# Nanobody mutations against a YlbF family regulator

The target is a YlbF family regulator, possibly a single domain of it: MNVYDEAHALARALKESPEYTTYLALKEKVSENDDLSASINDFQAKQFQLQAQQVLGGEMGSDMMEQIQNLYQILLKDPLAAQYLQAEFAFTRLVSDVYGILGEVIRLGPQE

The starting nanobody, numbered sequentially like the target: QVQLVESGGGLVQAGGSLRLSCAASGSTSGLIATGWYRQAPGKQRELVATIFGNGNTNYADSVKGRFTISRDNAKNTVYLQMNSLKPEDTAVYYCRHLQQLLRILFSYWGQGTQVTVSS

In silico complex, binder last:
Amino acid sequence: MNVYDEAHALARALKESPEYTTYLALKEKVSENDDLSASINDFQAKQFQLQAQQVLGGEMGSDMMEQIQNLYQILLKDPLAAQYLQAEFAFTRLVSDVYGILGEVIRLGPQE
Amino acid sequence: QVQLVESGGGLVQAGGSLRLSCAASGSTSGLIATGWYRQAPGKQRELVATIFGNGNTNYADSVKGRFTISRDNAKNTVYLQMNSLKPEDTAVYYCRHLQQLLRILFSYWGQGTQVTVSS
């Protein structure tokens, strides 16, 4: 088997997966609503900033965790936002699993 | 994949200055945060400065007021300006970038650059 052929087959399988196609469809619907898009982006930016602080070290703000939770609860009341977040999570999980499989072979650089 | 190369280390007299660079190459989309760390012989690696995507910075107390972290997005490079250097700043300095893909954070480290401060 050719490694490059299998890599292209994997990319094709990802593009055809229900996780990816559902994610893209919902992302497009969200993009049609500027206010909703901004709210989702704000929530995700705060969530990622908190995660970055946790990984790098340093101080963590407990009020940011409350802000994130409050934004999340508000977003879940909008069915499109809830579906989008669920689809993004499902596709993230699929992608993370694929990276995990590759990571069993490819262990380069310092551990994190 | 992201590759990080540190540079700018060397030997300097106490009270002197150095500027470290951390150049990122490869698939640099989604880089959201950078930390500079240092490790002195026989010690644990410690965080000295951070810069986030929104421009916010934080510093360890031991370097506050002397070190400045900054970013040049056009060059995909993060800098650590080190002023008023002391012998206790002697260490290998490492940069660490965080990259976001979907909801996944990837972490990358450079190889390190030696900083030696003589009295």

All structures and outcomes here are computed predictions, not experimental measurements.

## R103K+F106D

This CDR3 mutant is a far poorer predicted binder than the starting design, the initial reference. In the reference, R103 hydrogen-bonds to target Q47 and rests against F48, E88 and T92, while F106 meets target Y99. The mutant cannot be placed reliably, and either the shorter lysine or the aromatic-to-acid swap could be responsible.

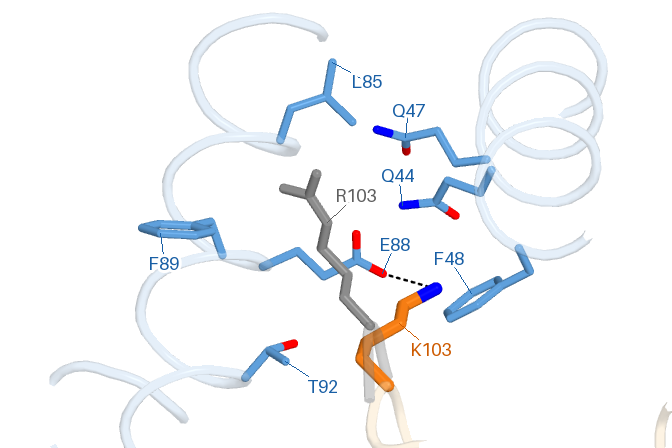
R103K near target Q47, F48, E88 and T92, with the old side chain gray, the new one orange and target residues blue. Each close-up shows one of several predicted models, with close polar atoms joined by dashes; a bond that most other predictions lack is treated as absent in the text.

## F52Y+L98M

F52Y+L98M is predicted to be harmful. In CDR2, tyrosine keeps the contacts with target A52 and Q53 and adds Q49. In CDR3, methionine retains target V55 and L56 but loses A52, suggesting a looser fit than leucine's.

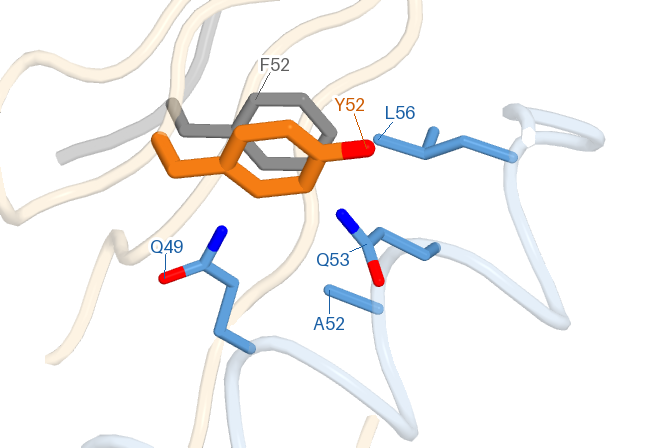
F52Y beside target Q49, A52, Q53 and L56.

## L31F+N56L

L31F+N56L is a better predicted binder and becomes the reference. CDR1's L31 has no consistent contact, whereas phenylalanine lies against target Q44, A45 and F48. Binder A33 and L105 also gain F48. Position 56 in CDR2 stays peripheral, brushing target Q49 and now Q53. The ring's coverage of this helix is the likelier benefit, though neither mutation is tested alone.

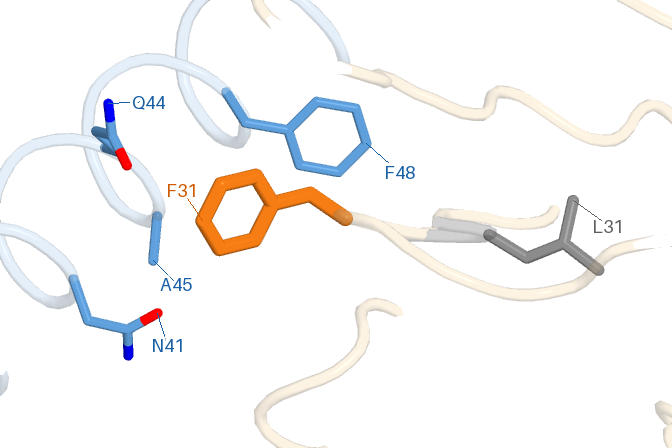
L31F near target Q44, A45 and F48, with the old binder overlaid on the new pose.

## I32T+L98P

The prediction for I32T+L98P is harmful. CDR1 position 32 only grazes target F48 with either residue. Proline at 98 keeps target A52 and L56 but gives up F48 and V55. That lost nonpolar coverage may outweigh gains elsewhere, including a hydrogen bond from binder Q100 to target Q51.

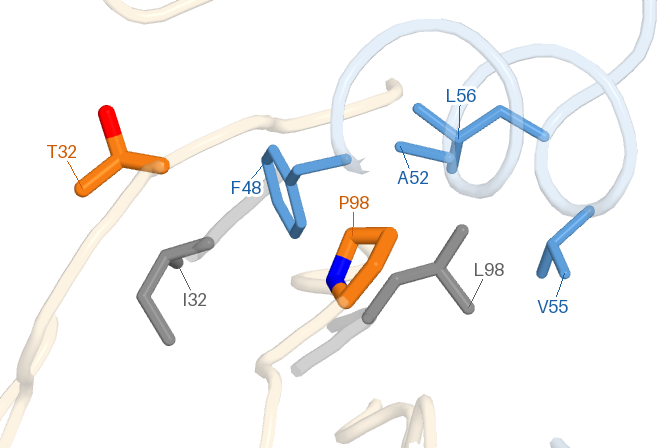
L98P and I32T with target F48, A52, V55 and L56.

## F52I+N58D

F52I+N58D is predicted to be helpful and is carried forward. Isoleucine keeps target Q49, A52 and Q53 and adds F48, while binder L56 settles against Q49. In CDR2, D58 loses asparagine's faint touch on target Q53. A compact, branched side chain at 52 may suit this helix better than a ring, although D58 could contribute.

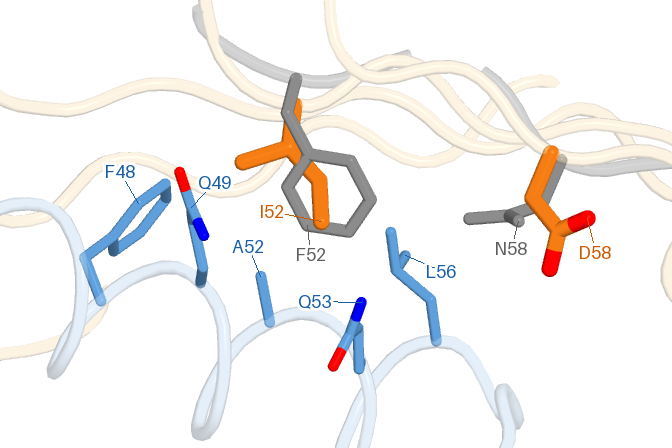
F52I and N58D near target F48, Q49, A52 and Q53.

## R96G+L98M

This pair gives a much poorer predicted binder, with no dependable docking. CDR3's R96 hydrogen-bonds to the backbone of target V55 and leans on target L56, and glycine has no side chain for either job. Methionine simultaneously replaces the neighboring leucine, so the blame cannot be divided.

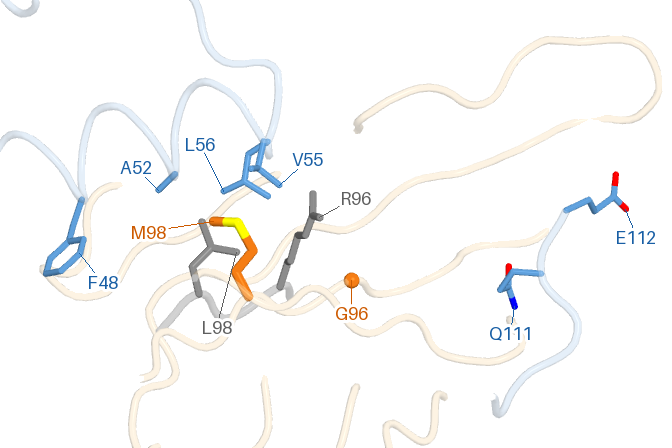
R96G and L98M near target A52, V55 and L56.

## I52H+L102I

I52H+L102I is predicted to be very harmful, leaving the binding mode uncertain. Histidine brings polarity to the position covering target F48 and A52. CDR3's L102 nestles among target Y23, F91, T92 and V95, where isoleucine's earlier branching might fit badly despite its similar chemistry.

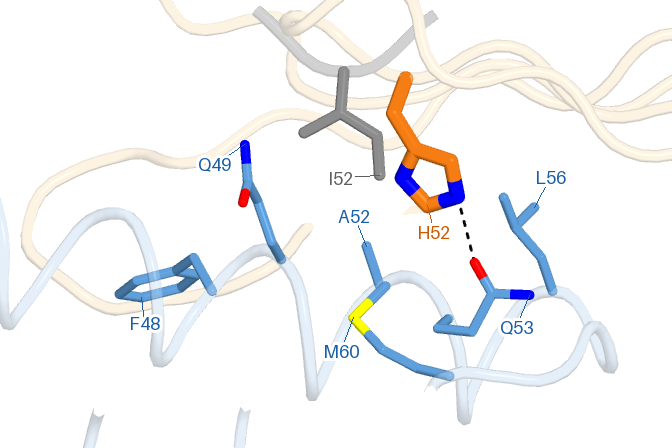
I52H beside target F48, Q49, A52 and Q53.

## I32L+L102W

Predicted binding is far poorer with I32L+L102W. Tryptophan keeps leucine's target partners and adds a hydrogen bond to T92, and L32 now rests on target F48. However, binder F31 loses Q44, A45 and F48. Either mutation may displace CDR1, and the added contacts apparently do not compensate.

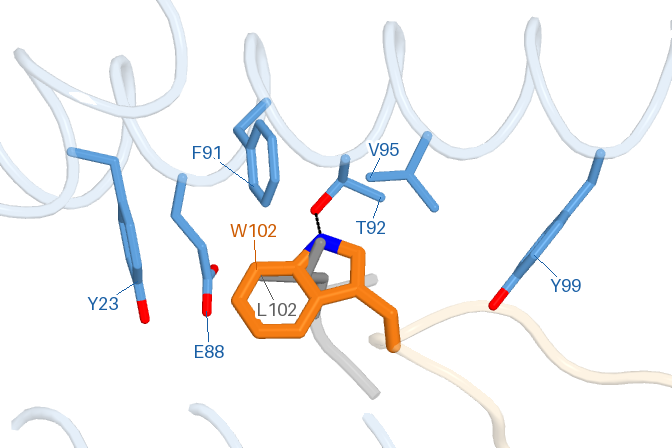
L102W among target Y23, F91, T92 and V95.

## L98D+L102R

L98D+L102R is a far poorer predicted binder and finds no trustworthy placement. Both mutations put charges on largely nonpolar target patches, A52, V55 and L56 for position 98 and the site around F91 for 102. Burying either charge would probably be costly.

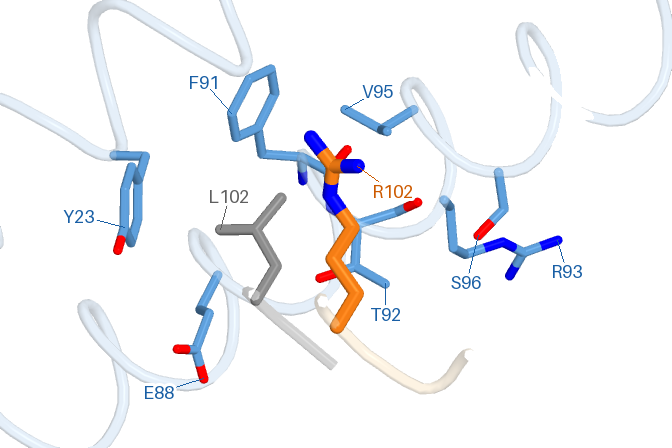
L102R near target Y23, F91, T92 and V95, with the mutant overlaid on the reference pose.

## A33L+L56N

These mutations are predicted to be strongly harmful, and the complex is unresolved. CDR1's A33 sits against target F48, perhaps with no room for leucine. L56N replaces the leucine against target Q49, but merely restores the starting residue, which casts more suspicion on A33L.

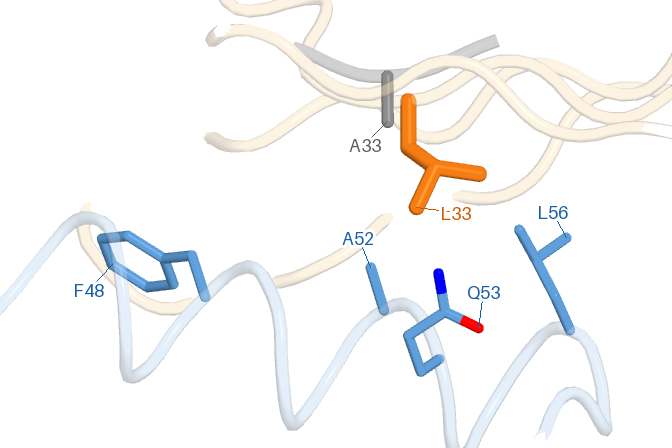
A33L near target F48, A52, Q53 and L56.

## A33D+L105A

A33D+L105A is also a much poorer predicted binder, without a reliable pose. Binder A33 and CDR3's L105 both contact target F48 in the reference. Placing an acid beside that ring is plausibly unfavorable, as is trimming away leucine's contact.

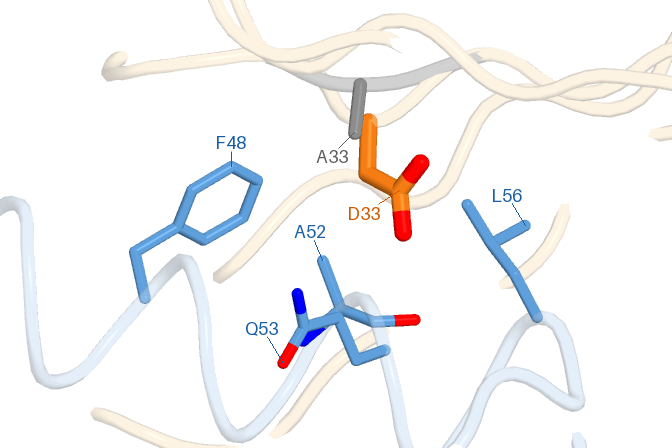
A33D near target F48 and A52, with the mutant overlaid on the reference pose.

## T34A+R96K

T34A+R96K is predicted to be harmful. CDR1 position 34 skims target L56 before and after. Lysine still touches target L56 but loses arginine's hydrogen bond to the V55 backbone, suggesting that positive charge alone is insufficient here.

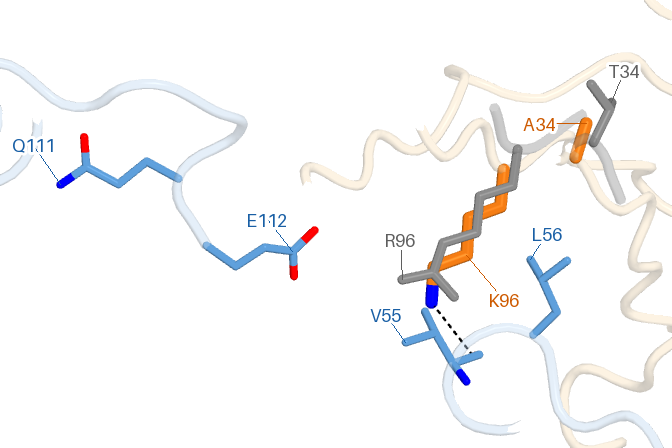
R96K and T34A near target V55 and L56.

## L98M+I104K

This mutant is a far poorer predicted binder. M98 preserves leucine's contacts this time. CDR3's I104 lies against target T92, V95 and Y99, whereas lysine only brushes F48 and Y99, and binder F31 loses its contacts. The lysine looks more suspect, since a charge suits that patch poorly, though every mutant containing L98M has fared worse.

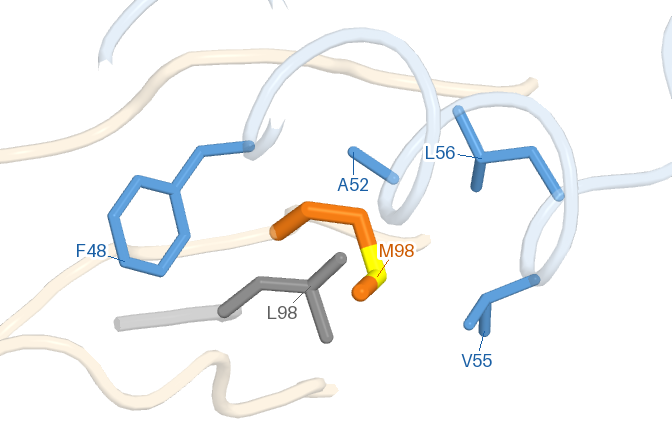
L98M beside target F48, A52, V55 and L56.

## L102P+L105F

L102P+L105F is predicted to be very harmful. Proline retains only target T92, abandoning Y23, F91 and V95. Binder R103 loses its backbone hydrogen bond to T92, and I104 loses contact with T92 too. F105 extends from target F48 to Q51 and V55, but this seemingly cannot offset the loosened loop.

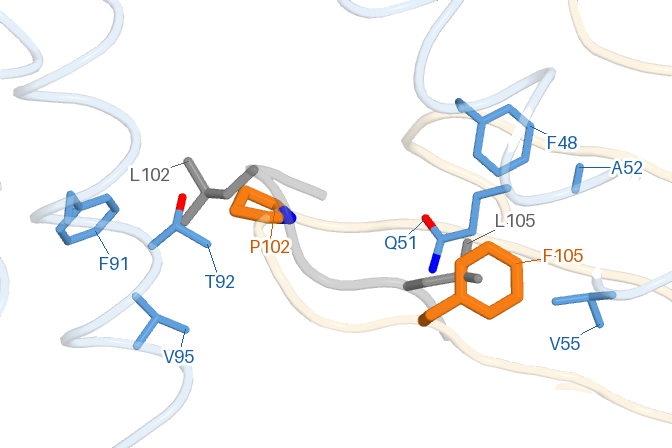
L105F and L102P near target F48, Q51, V55, F91, T92 and V95.

## I32T+L105T

I32T+L105T makes a better predicted binder and becomes the reference. T32 still only grazes target F48. T105 trades leucine's F48 contact for contact and a hydrogen bond with target Q51, whose amide suits a hydroxyl. That bond is the likeliest benefit, although it is not isolated, and binder R103 loses its bond to Q47 while I104 leaves Y99.

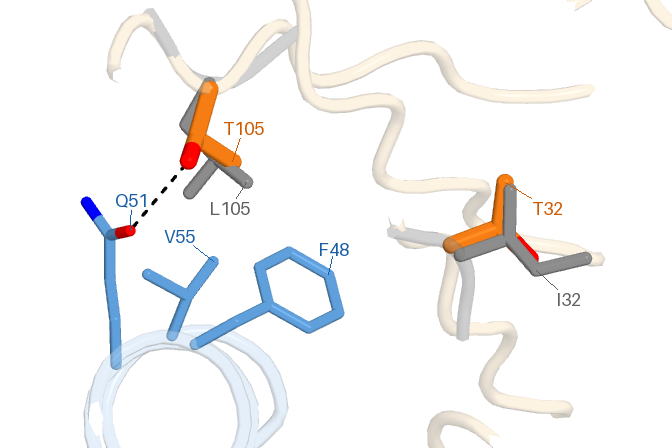
L105T and I32T near target F48, Q51 and V55.

## L56Q+Q100L

L56Q+Q100L is a far poorer predicted binder. Binder Q56 replaces leucine's contact with a hydrogen bond to target Q49, and CDR3's L100 touches target F48 just as glutamine does. Binder L98 gains F48, and R103 loses Q44. These modest changes do not explain so large a drop.

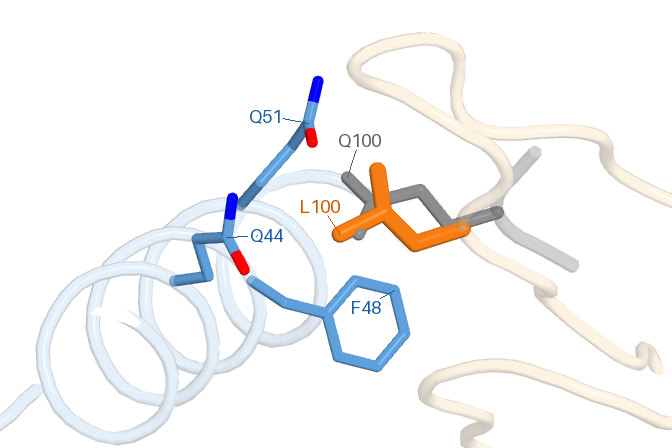
Q100L near target Q44, F48 and Q51.

## The resulting design

The best design carries L31F+I32T+F52I+N56L+N58D+L105T. It is a far better predicted binder than the start, with a confidently modelled interface.

Its sequence is: QVQLVESGGGLVQAGGSLRLSCAASGSTSGFTATGWYRQAPGKQRELVATIIGNGLTDYADSVKGRFTISRDNAKNTVYLQMNSLKPEDTAVYYCRHLQQLLRITFSYWGQGTQVTVSS

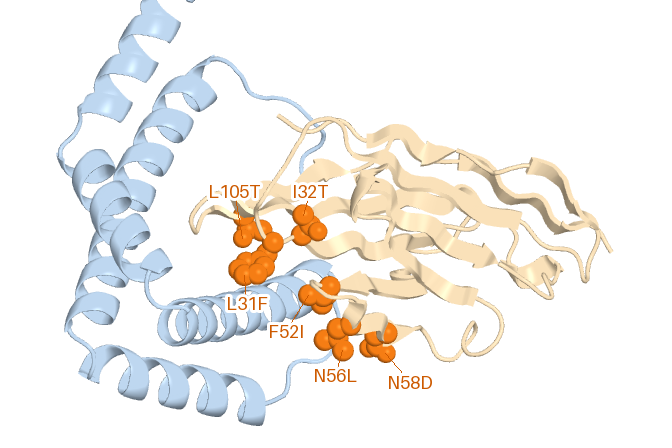
The final complex, with the target pale blue, the binder pale orange and side chains that differ from the start as orange spheres.

## What the target wants

Because the mutations come in pairs, preferences at single positions are inferences. Along the target helix from Q44 to L56, the predictions favor nonpolar coverage around F48 and A52: an aromatic at binder 31, small alanine at 33, isoleucine at 52, and leucine at 56 and 98. They favor precise polar partners too, with binder T105 bonding to target Q51 and R96 to the V55 backbone. Binder Q100 adjoins F48, while the unmutated Y37, L47 and T50 hold target L56 and G57.

On the helix bearing target F91, T92 and V95, the predictions favor binder L102 and I104. Beside them, R103 forms a salt bridge with target E88 and a backbone hydrogen bond to T92, and F106 meets target Y99.

The predictions disfavor charges at binder 33, 98, 102, 104 and 106, proline at 98 or 102, extra bulk at 33 or 102, and lysine in place of R96 or R103. Even conservative replacements of L98 and L102 appear only in poorer predicted binders, and new contacts seem worth little when F31 loses its hold.